A binder for this site has to grip a mostly β-stranded surface on which greasy and aromatic side chains lie among arginines, glutamines and exposed backbone. The chemical problem is to cover the nonpolar patches while giving buried polar groups partners to replace the water they lose. The target is a bacterial DUF7718 domain-containing protein, and the binder is a nanobody, numbered sequentially along its chain rather than by an antibody scheme. All structures and outcomes here are computed predictions, and none has been checked by experiment.

Target sequence: MEYKSYVHMLTPTDRKRYQHLREGKKISGFVVQYETKIGDKWYPVVRYDTAHGVAHKDVLNHRGLREKVMLGEMDYKEALNLADVDIRENWTSYRAQFLRRMGKSTTPP

Starting nanobody: QVQLQESGGGLVQPGGSLRLSCAASGSTFEDSALGWYRQPPGKQREWVATILFAGITKYADSVKGRFAISRDNAKNTVYLQMNDLKPEDTAVYYCNADVNGEESWGQGTQVTVSS

A model of the two together, with the target as the first chain:
């Protein structure tokens, strides 16, 4: 069993966190999360993970409330690639939605 | 770079329990994938357990159901709870962290399971 961890900074206040477990050629678990920094705190915005034995996606608000998005039947290698591409291409849209929801709450960071 | 220090090893009878701790120093603990490895006498180091952020855990088959890995980010500490210990669990146990492909290892703590 091998595990790897990466942090990729998109901007000084936006990052992708990536961790995976590999057993030979097989990915046996992963988590990929886009985060944005507001004040001194990093907030998770979008997470893909295998915590329940299948790959799934969560979109989060500033209070940590999750909106689950089903990915369908997908092996973990495909799901990991999807997560990487989705975050790389769409993180600014996810951030905009996150900030819009946070602004309606008026809770300061 | 994370610096790691294990503690909690010792001599225990078969069927007993120990809790290993691994204290980390450095600003990247929350970014780390964390795990435990062990090196039995005269054998190669082998993987024991891993914890990812979001609470994903995996275990070697030989320890599944007996060992539990956990982490406390507020204390920068990872734990290995070892129950129902057997003589074959005798080893030096190492804490390991990986951040961006850069591994850090603790110095190890001895666990001896003997009557």
């Amino acid at each position: 069993m091998e595990y790897k961890s990466y942090v990729h900074m998109l901007t000084p206040t936006d990052r992708k966190r990536y961790q995976h477990l590999r057993e030979g050629k097989k990915i046996s678990g992963f988590v990929v999360q886009y985060e944005t920094k507001i004040g001194d705190k990093w907030y998770p915005v979008v997470r893909y993970d295998t915590a329940h034995g299948v790959a799934h996606k969560d979109v989060l608000n500033h209070r940590g409330l999750r909106e689950k998005v089903m990915l369908g039947e997908m092996d973990y290698k495909e799901a990991l690639n999807l997560a990487d591409v989705d975050i790389r291409e769409n993180w600014t849209s996810y951030r905009a939605q996150f900030l819009r929801r946070m602004g309606k709450s008026t809770t300061p960071p | 770079q994370v610096q790691l220090q294990e503690s909690g090893g010792g001599l225990v009878q078969p069927g007993g329990s120990l809790r290993l701790s691994c204290a980390a120093s450095g600003s990247t603990f929350e970014d780390s994938a964390l795990g435990w490895y062990r090196q039995p006498p005269g054998k190669q180091r082998e993987w024991v357990a891993t914890i990812l952020f979001a609470g994903i855990t995996k275990y070697a088959d030989s320890v599944k159901g007996r060992f539990a890995i956990s982490r406390d980010n507020a204390k920068n500490t990872v734990y290995l709870q070892m129950n129902d210990l057997k003589p074959e669990d005798t080893a030096v146990y190492y804490c390991n962290a990986d951040v961006n492909g850069e591994e850090s290892w603790g110095q190890g703590t001895q666990v001896t399971v003997s009557s």

In the starting model, the nanobody's CDR3 runs along target residues Y3 to V7, CDR1 meets target S5, R15, R17 and Q19, and CDR2 covers target L21 and V31 and reaches R47. Mutations always refer to the binder, and each mutant is compared with the current lead, initially this starting design.

N96W, in CDR3, ranks lower than the start. The asparagine hydrogen bonds to target Y3 through both side chain and backbone, whereas the tryptophan mutant cannot be placed with confidence. An indole may be too bulky for the space beside that tyrosine.

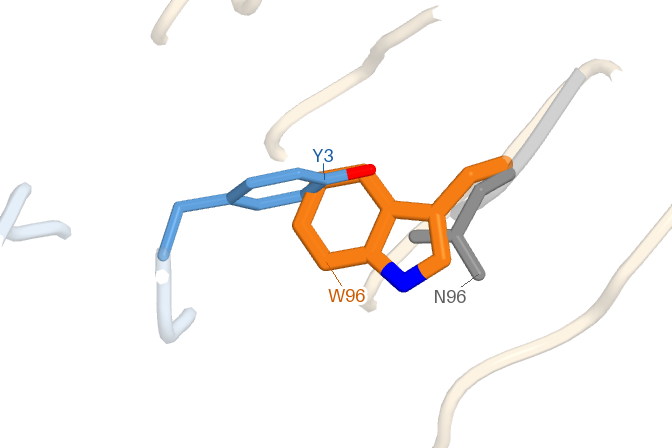
N96W near target Y3, with the mutant laid onto the earlier design's pose; close-ups show the old side chain in gray, the new one in orange and target residues in blue. In every panel, a dashed line is a polar contact in that particular model; the text counts only contacts that most of the models share.

V99F, also in CDR3, comes out ahead in the prediction. The valine only grazes target S5, but the phenylalanine rests against target V7, plausibly covering nonpolar surface that the shorter side chain cannot reach. Binder N96 also settles against target Y3, and binder D98 gains a salt bridge with target K4. This mutant becomes the current lead.

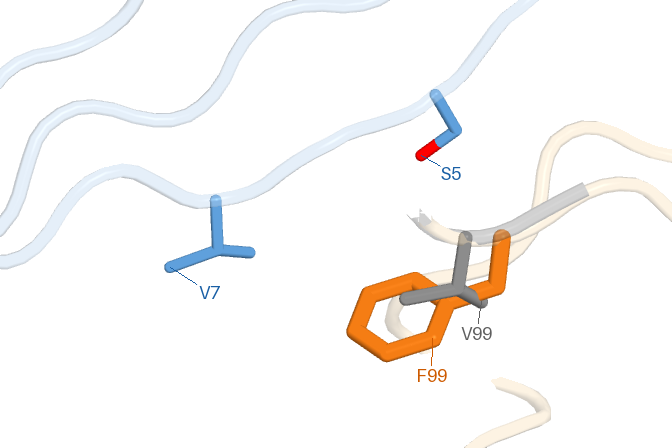
V99F with target S5 and V7.

With D31K, F53Y and D98I together, predicted binding is far weaker, and no reliable complex emerges. In the lead, binder D31 and D98 pair with target R17 and K4, while binder F53 lies across target R17, Q19, V31 and Q33. Removing both acids and putting a lysine near arginine is a plausible cost, though the mutations cannot be judged separately.

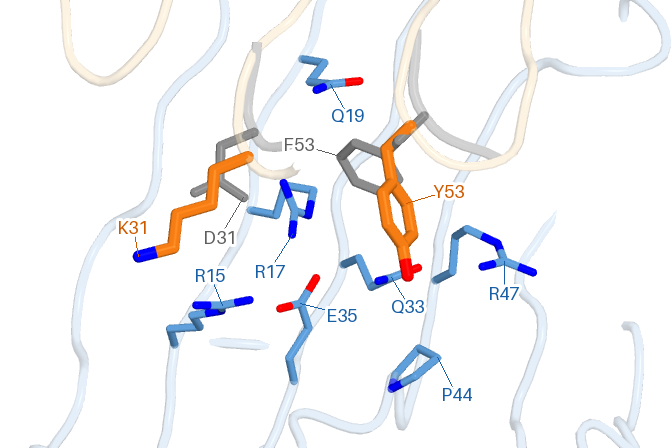
F53Y and D31K among target R15, R17, Q19, Q33 and R47.

The combination T50Y, F99M and N100I ranks far lower. Binder T50 sits against target Y3 and L21, where a tyrosine may not fit. Methionine gives up the ring beside target V7, and isoleucine cannot make binder N100's side-chain hydrogen bond to the backbone of that valine. The mutant's placement is too uncertain to show which matters.

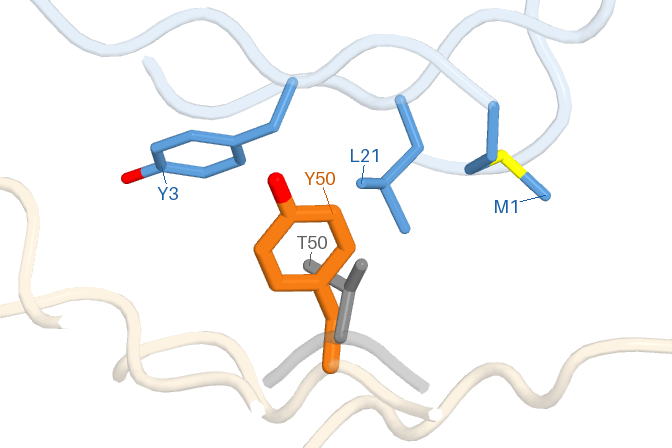
T50Y beside target M1, Y3 and L21.

E30Y, D98L and N100F together fall far behind in the prediction, without a trustworthy pose. Binder E30 contacts target R17 through its backbone, which a tyrosine could in principle still do. The other mutations remove side chains that hydrogen bond to the target backbone at S5 and V7, so nonpolar groups may be a poor match for this strand edge.

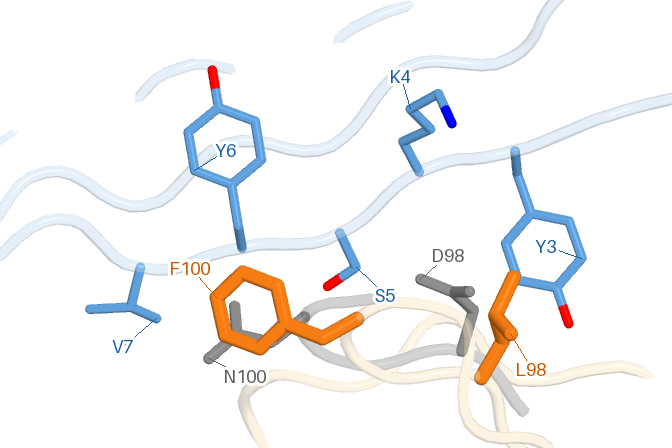
N100F and D98L along target residues Y3 to V7.

N96M ranks higher and is carried forward. Methionine loses the side-chain hydrogen bond to target Y3 but keeps the backbone one and still lies against the tyrosine. Binder W47 now touches Y3 too, and binder E103 forms a salt bridge with target K4. A flexible, unbranched side chain may fit where the rigid tryptophan does not, although the gain could come from those neighbours.

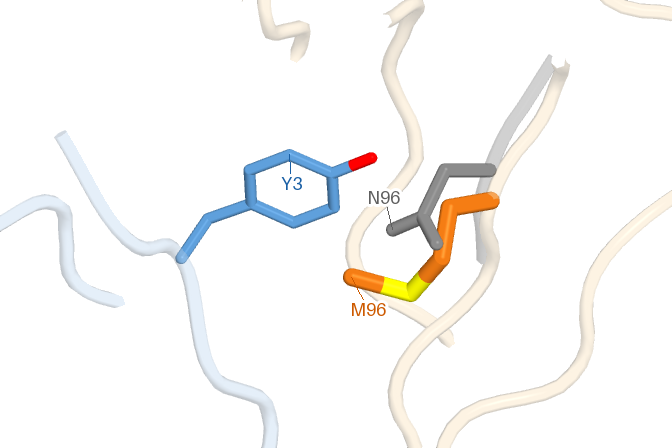
N96M next to target Y3.

For D31L, A33S and M96N, predicted binding is weaker. Leucine 31 keeps the backbone hydrogen bonds to target S5 and Q19 and touches V7 and R17, but the salt bridges to target R15 and R17 are gone. Serine 33 adds a hydrogen bond to the backbone of target K4, and asparagine 96 restores its bond to target Y3, while binder E103 loses its pairing with K4. The new hydrogen bonds may not make up for the lost charge pairs.

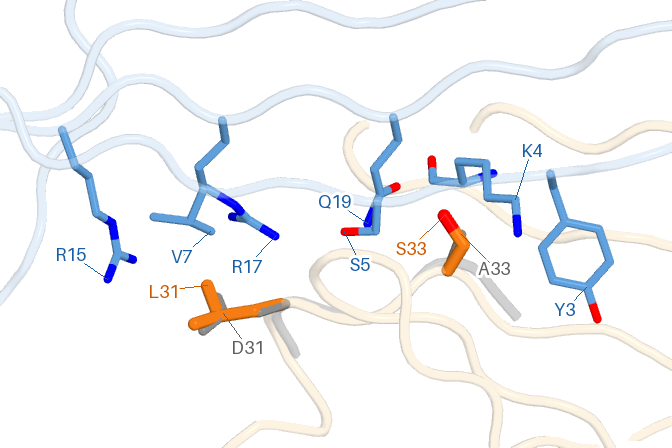
D31L and A33S with target Y3, K4, S5, V7, R15, R17 and Q19.

A54Y, in CDR2, comes out far behind in the prediction. The alanine touches target R47; the tyrosine keeps that contact, reaches target V31 and hydrogen bonds to target D49. These contacts look favorable and do not explain the drop.

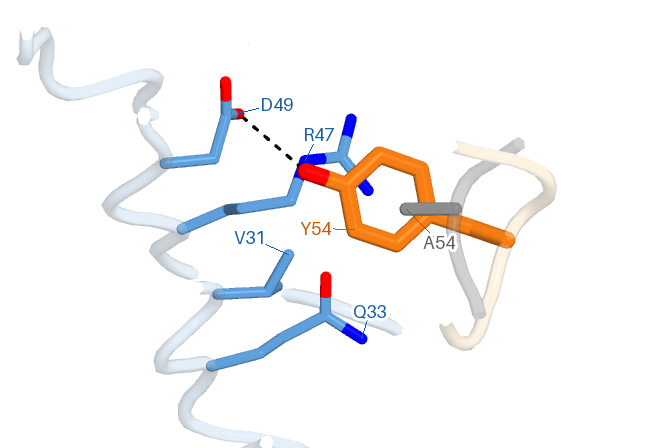
A54Y with target V31, Q33, R47 and D49, the old binder laid onto the new pose.

The mutant carrying F53L, D98L and F99L ranks far lower, and its docking is unresolved. It trades the rings lying against target Q19 and V7 for smaller leucines and removes the acid that pairs with target K4. Both CDR2 and CDR3 change, so neither can be singled out.

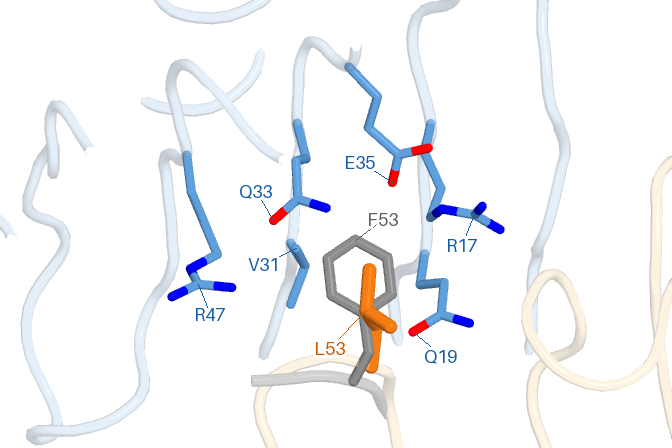
F53L near target R17, Q19, V31, Q33 and R47.

T50V alone makes predicted binding far weaker. The threonine lies against target Y3 and L21, and valine has nearly the same shape, with a methyl in place of the hydroxyl. That ought to suit such neighbours, yet no dependable pose results, and the contacts offer no reason why.

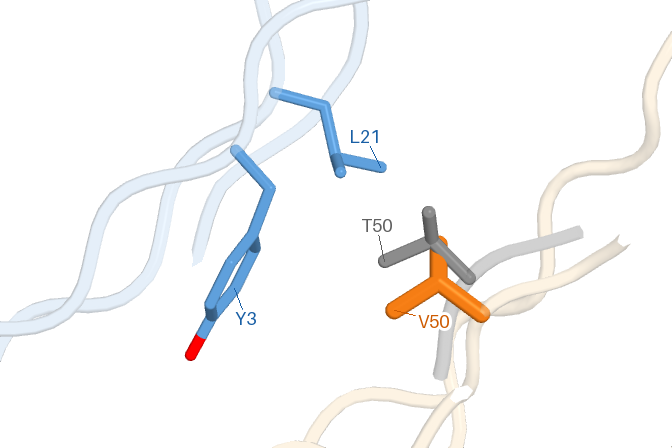
T50V with target Y3 and L21.

F53L by itself ranks far below the current lead, leaving the binder's position uncertain. The phenylalanine spans target R17, Q19, V31 and Q33, and its backbone hydrogen bonds to Q19. Leucine covers less surface, which may matter when the adjacent binder residue is only an alanine.

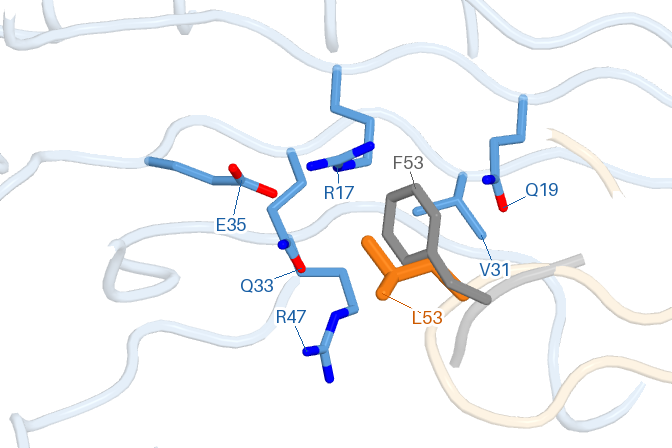
F53L facing target R17, Q19, V31, Q33 and E35.

D31M, F53Y and K58N land far behind in the prediction, with no credible complex. Methionine cannot form binder D31's salt bridges with target R15 and R17, and tyrosine adds a hydroxyl to a ring that already has close neighbours. Asparagine is probably too short to copy binder K58, which lies along target L21 and hydrogen bonds to the backbone of target S28. Any of these could contribute.

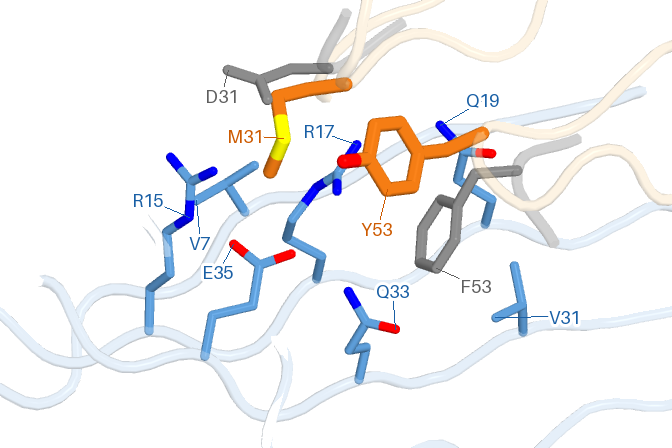
D31M and F53Y near target V7, R15, R17, Q19, V31 and Q33, with the mutant laid onto the earlier design's pose.

Under L52T, predicted binding is far weaker and the pose becomes unreliable. The leucine nestles among target Q19, H20, F30 and V31, in the middle of the surface that CDR2 covers. A shorter, more polar threonine probably leaves that space underfilled.

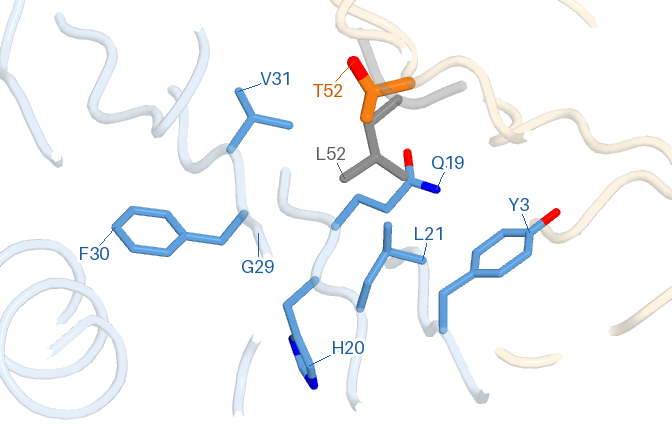
L52T among target Q19, H20, L21, F30 and V31.

I56F ranks far lower. The isoleucine contacts target V31, D49 and A51, while the phenylalanine lies against target G29 and T50 instead. Binder A33 gains a contact with target Q19, but the flat ring seems a poor substitute for a compact, branched side chain here.

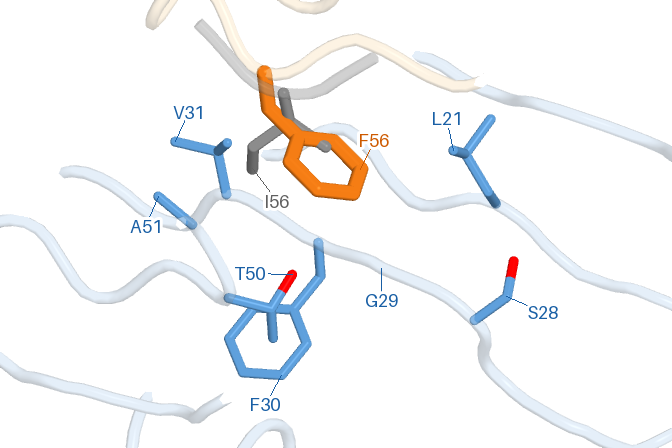
I56F with target G29, V31, T50 and A51.

S32Y, F53L and A54Y together come out ahead in the prediction and form the new lead. Tyrosine 32 only brushes target S5 and Q19, losing the serine's backbone hydrogen bond to Q19. Leucine 53 keeps its contact and backbone bond with Q19, while tyrosine 54 takes over target V31 and Q33 and hydrogen bonds to Q33 and R47. Elsewhere, binder L52, K58 and F99 gain contacts with target L21, M1 and S5 respectively, and binder E30, D31 and I56 lose contacts with target R17, V7 and V31. Since F53L and A54Y each rank far lower alone, the smaller residue at 53 may make room for a ring at 54, though a role for S32Y cannot be excluded.

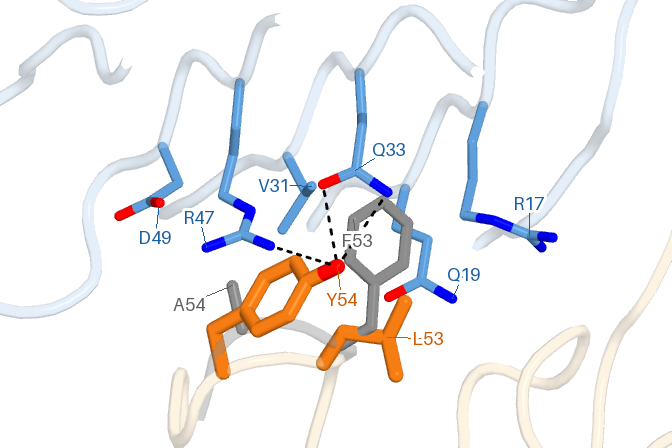
F53L and A54Y with target R17, Q19, V31, Q33, R47 and D49.

Y32P, D98F and F99E give far weaker predicted binding and no convincing placement. Proline restricts the CDR1 backbone, and phenylalanine removes binder D98's bonds to target K4 and S5. Glutamate puts a charge where binder F99 lies along target S5, Y6 and V7. Each is a plausible liability, but none is isolated.

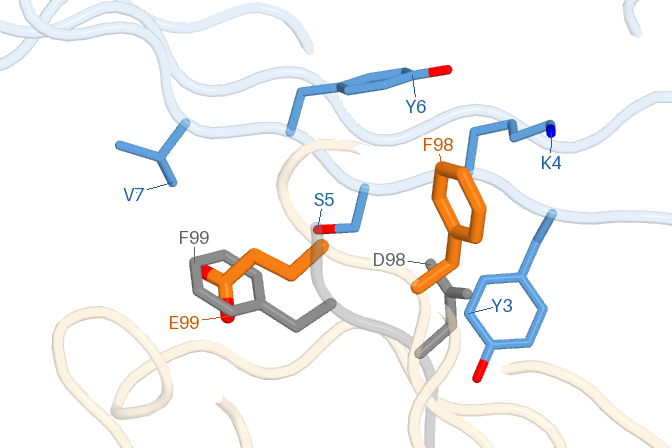
D98F and F99E along target residues Y3 to V7.

The set L34F, T50V and M96N ranks higher and takes over as the current lead. Residue 34 hardly reaches target Y3 in either form, and valine 50 contacts target Y3 and L21 just as threonine does. Asparagine 96 swaps methionine's packing and backbone bond for a side-chain hydrogen bond to Y3. Binder K58 gains target L21, and binder D98 loses its salt bridge with target K4. These shifts do not clearly explain the gain, and the contrast with T50V alone suggests that its effect depends on the surrounding binder residues.

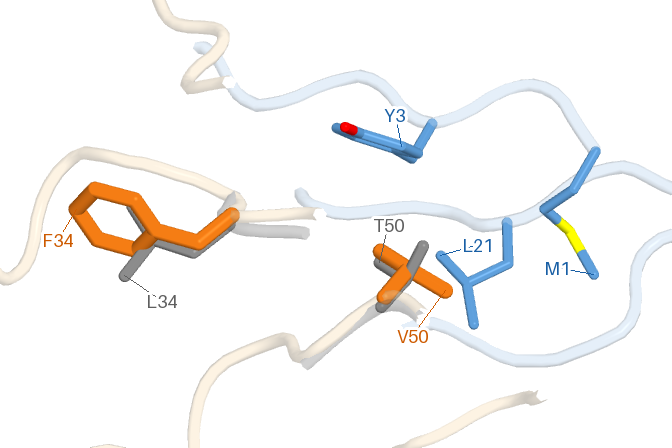
T50V and L34F near target M1, Y3 and L21.

Y54A comes out behind in the prediction. The tyrosine's contacts with target V31 and R47 and its hydrogen bonds to Q33 and R47 give way to a contact with target D49, although binder D98 regains its salt bridge with target K4. This isolates the tyrosine as useful in a lead that has leucine at 53.

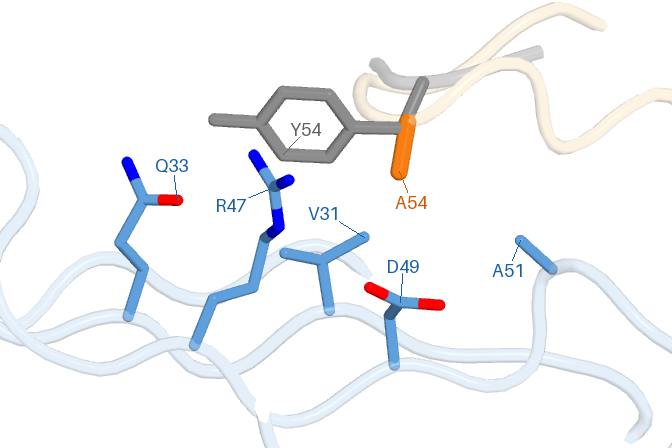
Y54A with target V31, Q33, R47, D49 and A51.

A33W ranks far lower, and the model cannot settle on a complex. The alanine's methyl sits directly against target Y3, so there is probably no room for an indole.

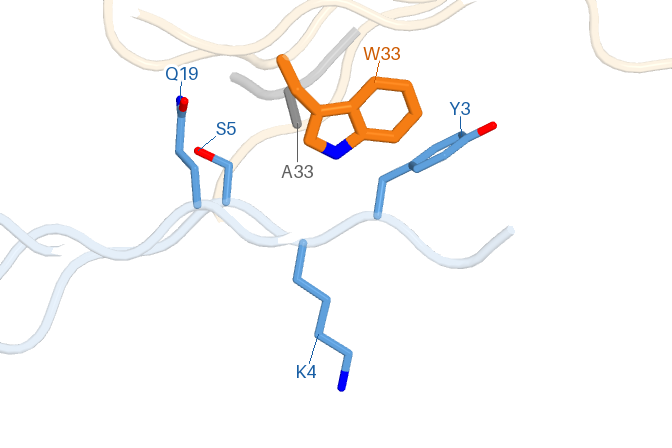
A33W beside target Y3, K4, S5 and Q19.

The best design overall carries S32Y, L34F, T50V, F53L, A54Y and V99F, with asparagine restored at 96. It ranks far above the start, and its interface is predicted with confidence.

Final nanobody: QVQLQESGGGLVQPGGSLRLSCAASGSTFEDYAFGWYRQPPGKQREWVAVILLYGITKYADSVKGRFAISRDNAKNTVYLQMNDLKPEDTAVYYCNADFNGEESWGQGTQVTVSS

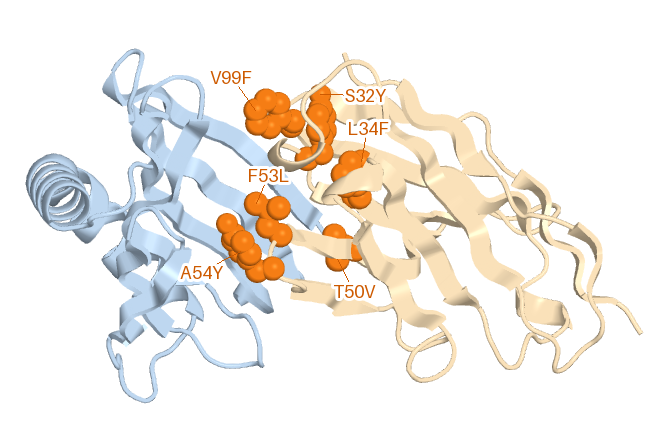
The whole final complex, with the target in pale blue, the binder in pale orange and side chains that differ from the start as orange spheres.

The predictions favor a close fit around target Y3, built from binder A33, G35, Y37, V50 and N96. Position 33 does best small, and tryptophan is disfavored at both 33 and 96. Whether 50 prefers threonine or valine, and 96 asparagine or methionine, appears to depend on the rest of the binder.

Along target K4 to V7, they favor an aromatic ring at binder position 99, flanked by D98 and N100, whose polar side chains bond to the target backbone. An acid at binder position 31 complements target R17. Every mutant that replaces D31, D98 or N100 ranks lower, though always with other mutations present, so keeping them is prudent rather than proven.

Over target Q19, L21 and V31 and the loop at A51, the predictions favor aliphatic L52 and I56 on the binder, and disfavor threonine at 52 and phenylalanine at 56. Binder positions 53 and 54 seem to want a single ring between them, with the highest ranking going to L53 beside a Y54 that bonds to target Q33 and R47, in designs that also carry Y32. Having rings at both positions, or at neither, ranks lower, so these neighbours are best changed together.